At the centre of this site sat a methionine, just past two glycines at the start of a strand, with a helix to one side and the target's tail nearby. The target was an HTH domain-containing protein from Halobacteria, and the binder was a nanobody.

The target sequence: MGNPERDNETGKFTVKYPREDFLEAIRKNGGMAGTSDIAESIGVIRETAYKKLKRMEEDGEVNSQRVGNSLVWTIEGHSEE

The starting nanobody: QVQLVESGGGLVQAGGSLRLSCAASGSTGPIAITGWYRQAPGKQRELVAVINFIGKAYYADSVEGRSTISSDNAKNTVYLQLSSLKPEDTAVYYCNAGLYASPTSYRMLGYWGQGTQVTVSS

Every structure and binding effect here was computed; none was measured. Numbering runs sequentially along each chain rather than by an antibody scheme.

At the outset, the binder's I33, V50, N52 and Y58 surrounded that methionine, target M32, while CDR3 reached target R27, I75 and G77. Each round added mutations to the best design so far, the incumbent.

## Round 1

On its own, the variant with I to L at position 51 and Y to F at position 58 was predicted to bind about as tightly as the incumbent, which stayed. Binder position 51 hardly met the target. F58 still lay against target M32, V67, S70 and V72 but gave up the hydrogen bonds to G34 and D37, suggesting that the ring mattered more than its hydroxyl.

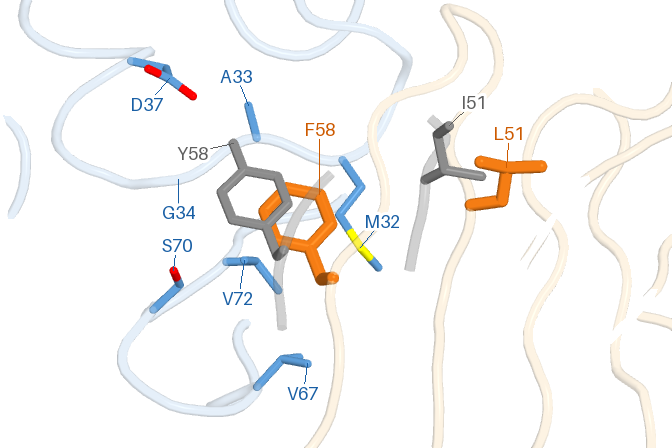
Y to F at position 58 and I to L at position 51, with old side chains gray, new ones orange, and target residues including M32, D37 and V67 blue. These views use one predicted model apiece and draw its polar contacts as dashes; the text counts only contacts that most of the models share.

## Round 2

Introducing A to L at position 32 and N to H at position 52 sharply decreased predicted affinity. The binder's N52 had hydrogen-bonded to the backbone of target N29 and M32, while its A32 only grazed target G30. The variant could not be placed reliably. Histidine may have been too bulky there, though the leucine could share the blame.

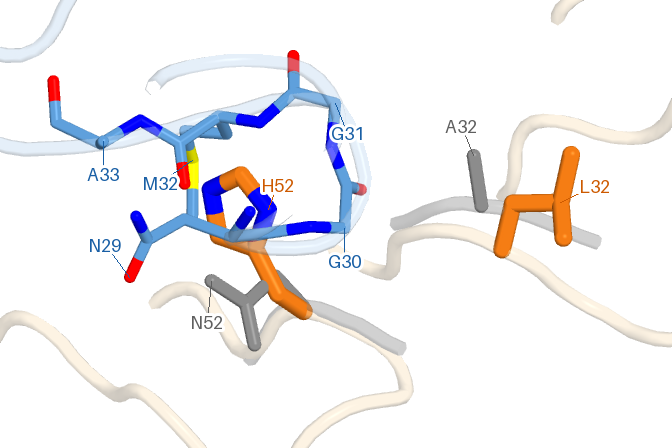
N to H at position 52 and A to L at position 32, laid onto the earlier pose beside target N29 through A33.

## Round 3

For I to M at position 51 and I to E at position 54, the prediction was impaired binding. Binder I51 had brushed target M32, and I54 had rested on target N29. No dependable pose emerged, so the cause stayed open.

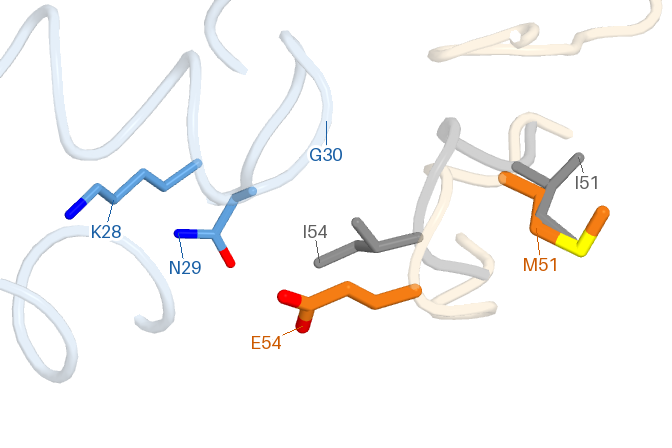
I to E at position 54 and I to M at position 51, with target K28, N29 and G30.

## Round 4

The verdict on I to L at position 33, N to P at position 52 and F to Y at position 53 was a decline in computed affinity. The original residues had covered target N29 through M32; their replacements found no convincing arrangement. Proline cannot donate asparagine's hydrogen bonds, which offered one possible explanation.

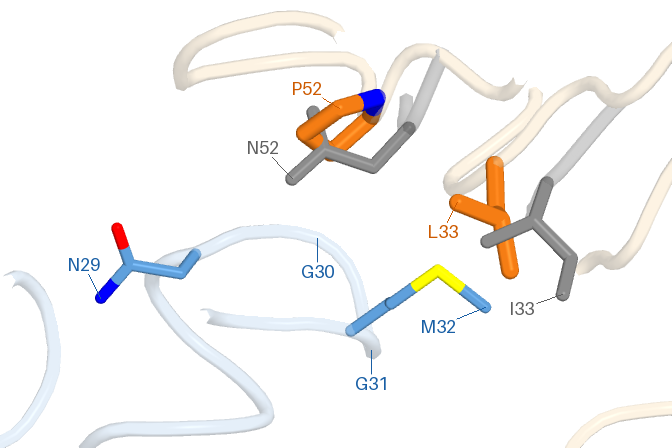
N to P at position 52 and I to L at position 33, with target N29 through M32.

## Round 5

Put in F to S at position 53 and M to L at position 108, and what you got was a large improvement in predicted binding, and a new incumbent. Binder F53 had simply leaned on target G30. S53 added hydrogen bonds to that glycine's backbone, through both its own backbone and its side chain. Glycine leaves its backbone accessible, which plausibly suited a small hydroxyl group. Binder L108 touched the target only lightly, though its contribution was not isolated.

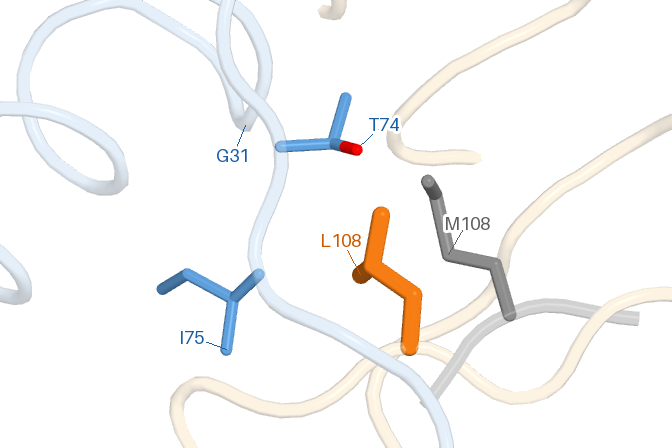
M to L at position 108, with target G31, T74 and I75.

## Round 6

The variant with A to S at position 32, Y to F at position 59 and Y to I at position 106 was expected to bind less tightly than the incumbent. Binder Y106 had lain across target L23, E24, R27 and I75, hydrogen-bonding to E24. Isoleucine held none of this, and the pose moved. A new backbone bond from binder F59 to target G68 apparently could not compensate.

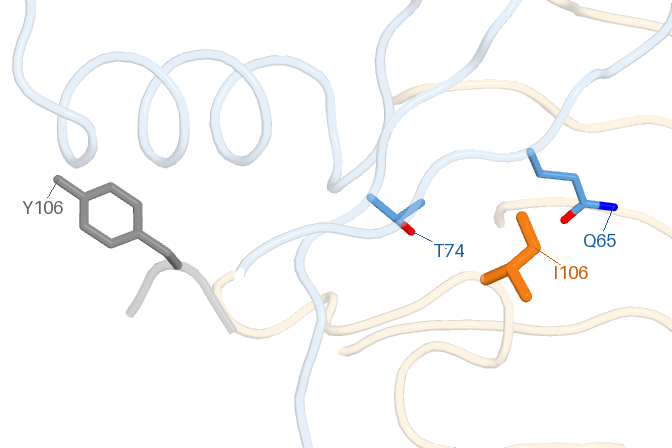
Y to I at position 106, with the old binder laid onto the new pose and target Q65 and T74 drawn.

## Round 7

Introducing P to R at position 103 and L to F at position 109 lowered modelled affinity. The binder shifted, and its backbone at 103 and 105 lost hydrogen bonds to target R27. Proline's rigidity may have held the loop in shape for them.

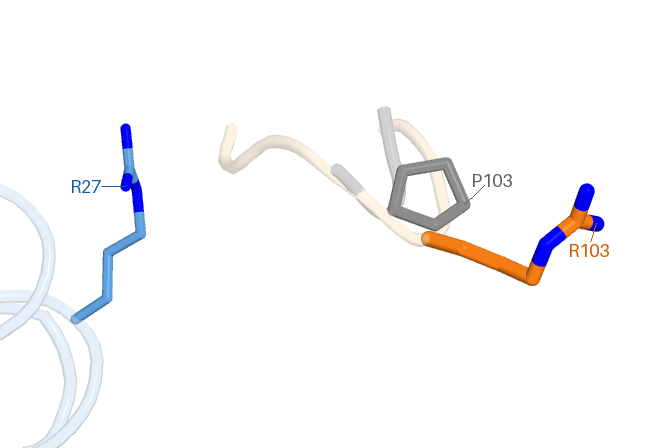
P to R at position 103, with target R27.

## Round 8

For S to D at position 53, S to R at position 105 and L to E at position 108, the calculation gave weaker binding. Binder D53 kept the backbone-to-backbone bond with target G30, but aspartate could not replace serine's side-chain donor. The pose also changed, and binder positions 100 and 105 let go of target R27. Either loss could have mattered.

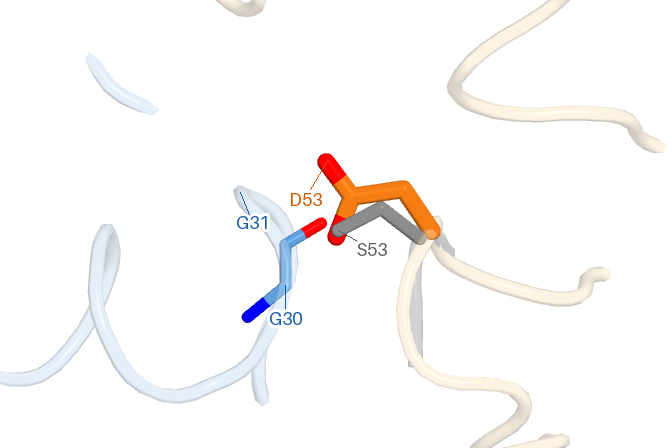
S to D at position 53, with target G30 and G31.

## Round 9

The assessment of V to Y at position 50 and Y to N at position 106 was a steep decline in predicted affinity. No trustworthy pose remained. Tyrosine may have crowded target M32, where valine had fitted, while asparagine offered the target's helix much less surface than the old ring.

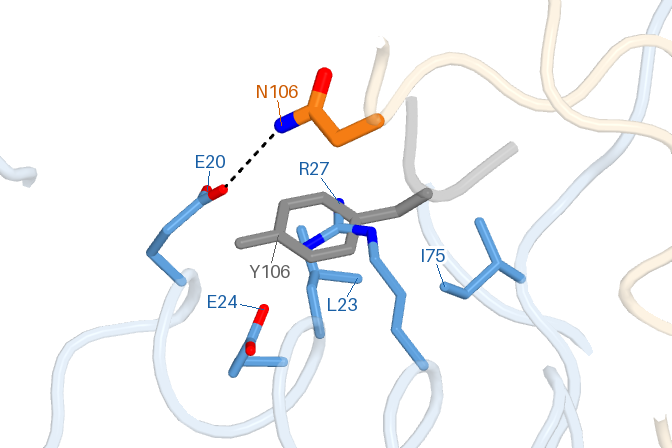
Y to N at position 106, with target L23, E24, R27 and I75.

## Round 10

With Y to F at position 59 and L to V at position 109, you got no real shift in predicted binding, and the incumbent stayed. Both binder positions were peripheral: 59 still skimmed target V67 and G68, and 109 lost only a faint touch on target H78.

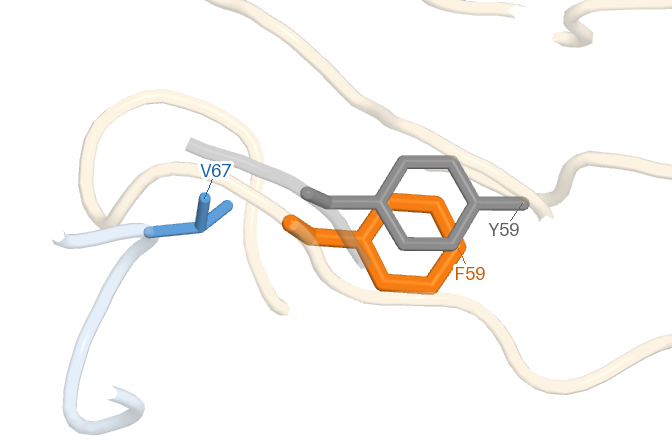
Y to F at position 59, with target V67.

## Round 11

The variant with Y to R at position 106 and Y to L at position 111 was predicted to bind about as well as the incumbent, and was not kept. Binder R106 formed a salt bridge with target E20 and a backbone bond with target G77. These perhaps offset the lost tyrosine contacts and the nearby positive charge of target R27. Position 111 made no lasting contact either way.

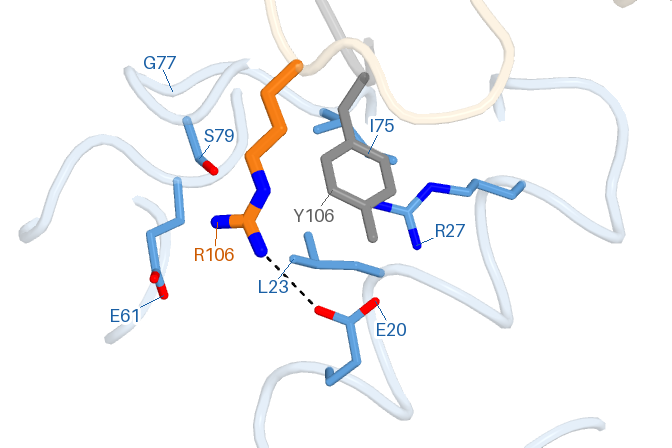
Y to R at position 106, with the old binder laid onto the new pose near target E20, R27, I75 and G77.

## Round 12

Introducing I to L at position 54, T to Y at position 104 and Y to F at position 106 reduced computed affinity. Binder positions 54 and 106 kept their packing partners, and 104 stayed clear of the target. The missing hydrogen bond from 106 to target E24 was a plausible cause, though not tested alone.

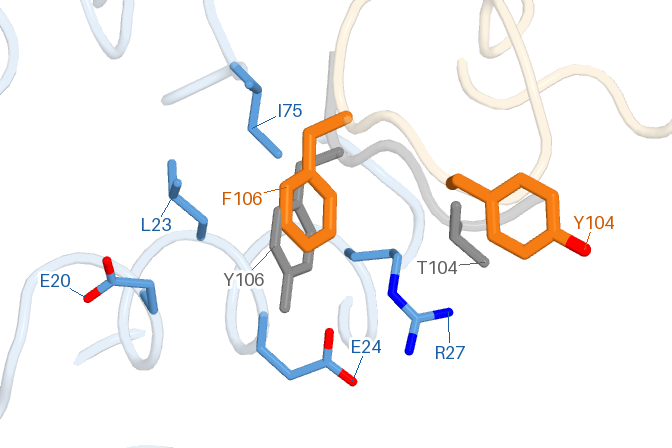
Y to F at position 106 and T to Y at position 104, with target L23, E24, R27 and I75.

## Round 13

For G to Y at position 98 and T to N at position 104, the prediction was improved binding, and both mutations were carried forward. Binder Y98 reached target G77, where glycine had offered nothing, while N104 just brushed target R27. The backbones of binder L108 and G110 now bonded to that of target H78, so the gain probably came from engaging the tail.

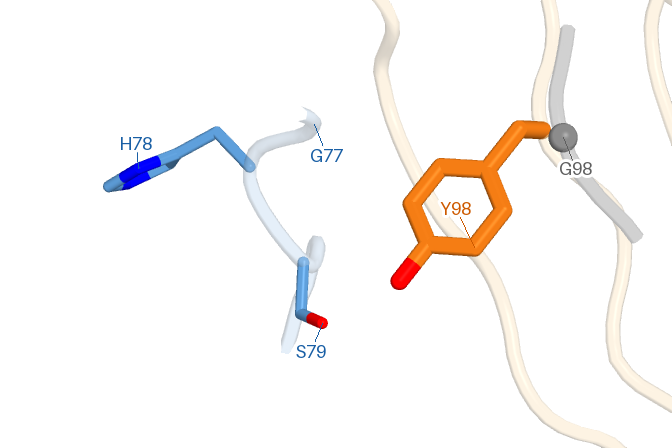
G to Y at position 98, with target G77, H78 and S79.

## Round 14

The verdict on I to H at position 51 and P to Y at position 103 was a large drop in modelled affinity. Position 103 again lost its bond to target R27, while binder H51 scarcely met target M32. Other contacts came and went, without clearly explaining so large a fall.

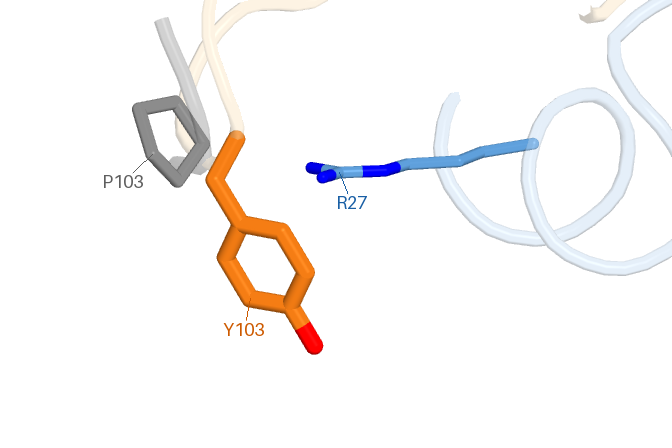
P to Y at position 103, with target R27.

## Round 15

Combine I to V at position 33, I to K at position 54 and Y to W at position 100, and you got better predicted binding; all three entered the incumbent. Binder V33 kept target G31 and M32 but lost T74, and K54 sat more loosely than isoleucine had. Binder W100 extended from target R27 onto G31 and I75. Its broader ring was a likely contributor, but the credit belonged to the set.

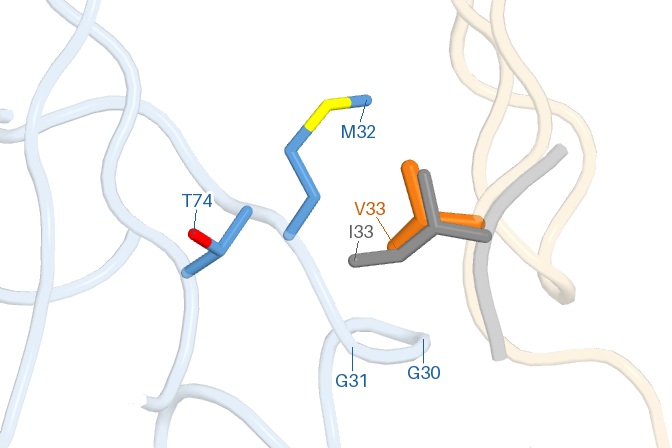
I to V at position 33, with target G31, M32 and T74.

## Round 16

The variant with A to L at position 32 and Y to V at position 58 was expected to bind less tightly. Binder L32 settled against target G30 and G31, but V58 fell short of target V72, and binder V33 lost target M32. Valine may have been too small to stand in for the ring.

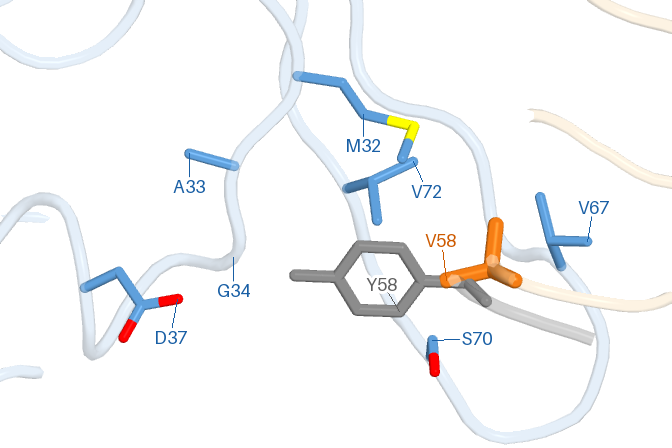
Y to V at position 58, with target M32, V67, S70 and V72.

## Round 17

Introducing N to L at position 52, S to I at position 53 and P to L at position 103 greatly decreased predicted affinity. The complex could not be modelled with confidence. All three original residues had made hydrogen bonds, and greasy side chains at 52 and 53 presumably left the target's backbone without partners.

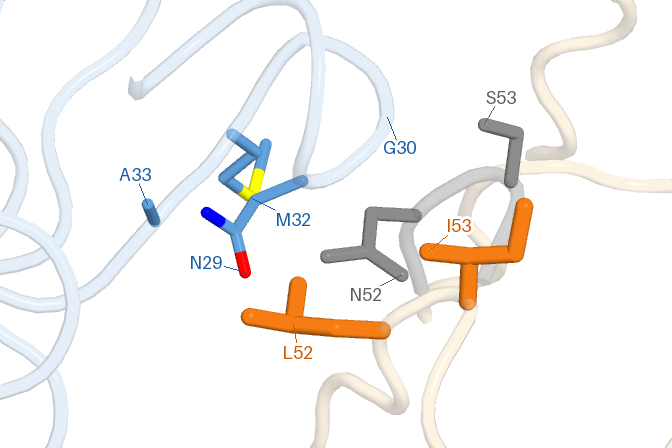
N to L at position 52 and S to I at position 53, with target N29, G30 and M32.

## Round 18

For V to I at position 50, N to R at position 52 and Y to K at position 59, the calculation gave severely impaired binding. No reliable pose was found. Larger residues at binder positions 50 and 52 may have overfilled the space around target M32.

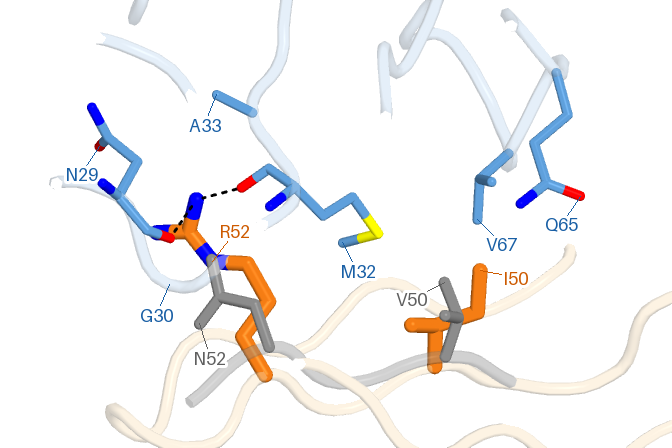
N to R at position 52 and V to I at position 50, with target N29, M32 and V67.

## Round 19

The assessment of S to N at position 53, Y to F at position 58 and Y to N at position 59 was a decline in predicted affinity. Binder positions 58 and 59 kept their contacts, but N53 lacked serine's side-chain bond to target G30. Since F58 had been tolerated earlier, suspicion fell mainly on that lost bond.

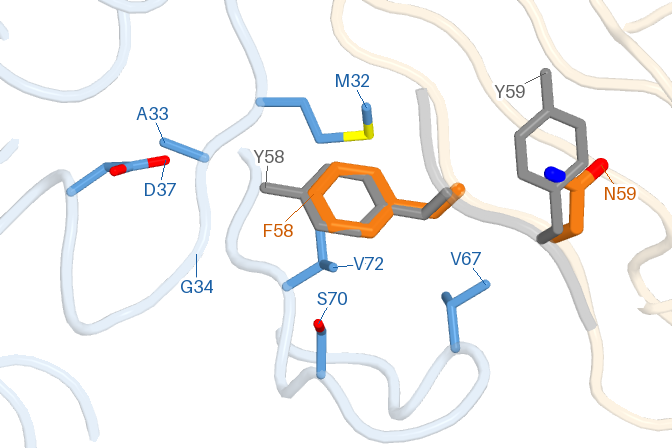
Y to F at position 58 and Y to N at position 59, with target M32, V67, S70 and V72.

## What the target wanted

The best design came from round 15, kept the mutations of rounds 5 and 13, and was predicted to bind far better than the start.

Its sequence: QVQLVESGGGLVQAGGSLRLSCAASGSTGPIAVTGWYRQAPGKQRELVAVINSKGKAYYADSVEGRSTISSDNAKNTVYLQLSSLKPEDTAVYYCNAYLWASPNSYRLLGYWGQGTQVTVSS

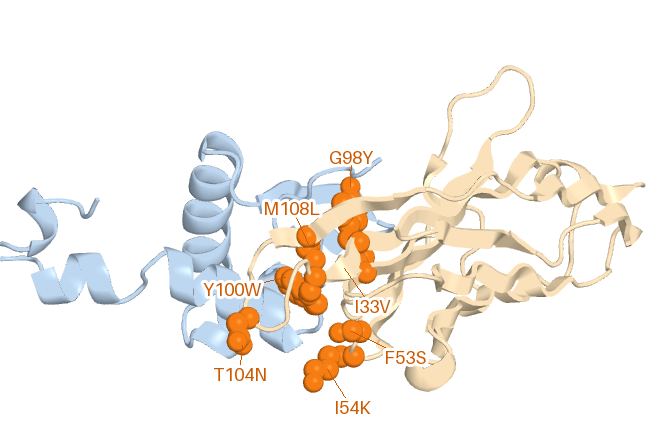
The final complex, with the target pale blue, the binder pale orange, and side chains that differ from the start as orange spheres.

Around target M32, the predictions favored compact hydrophobic residues at binder positions 33 and 50 and an aromatic ring at 58. Against the backbone of target N29, G30 and M32, they favored small hydrogen-bonding side chains, the binder's N52 and S53.

In CDR3, they favored W100 and Y106 across target R27 and I75, with arginine a workable alternative at 106, and the backbones of P103 and S105 bonded to target R27. Binder Y98 and the backbone at 108 and 110 engaged the target's tail.

They argued against bulk at binder position 50, losing the ring at 58, isoleucine, asparagine or phenylalanine at 106, and replacing N52, S53 or P103. Because mutations always came in groups, each of these preferences remained an inference.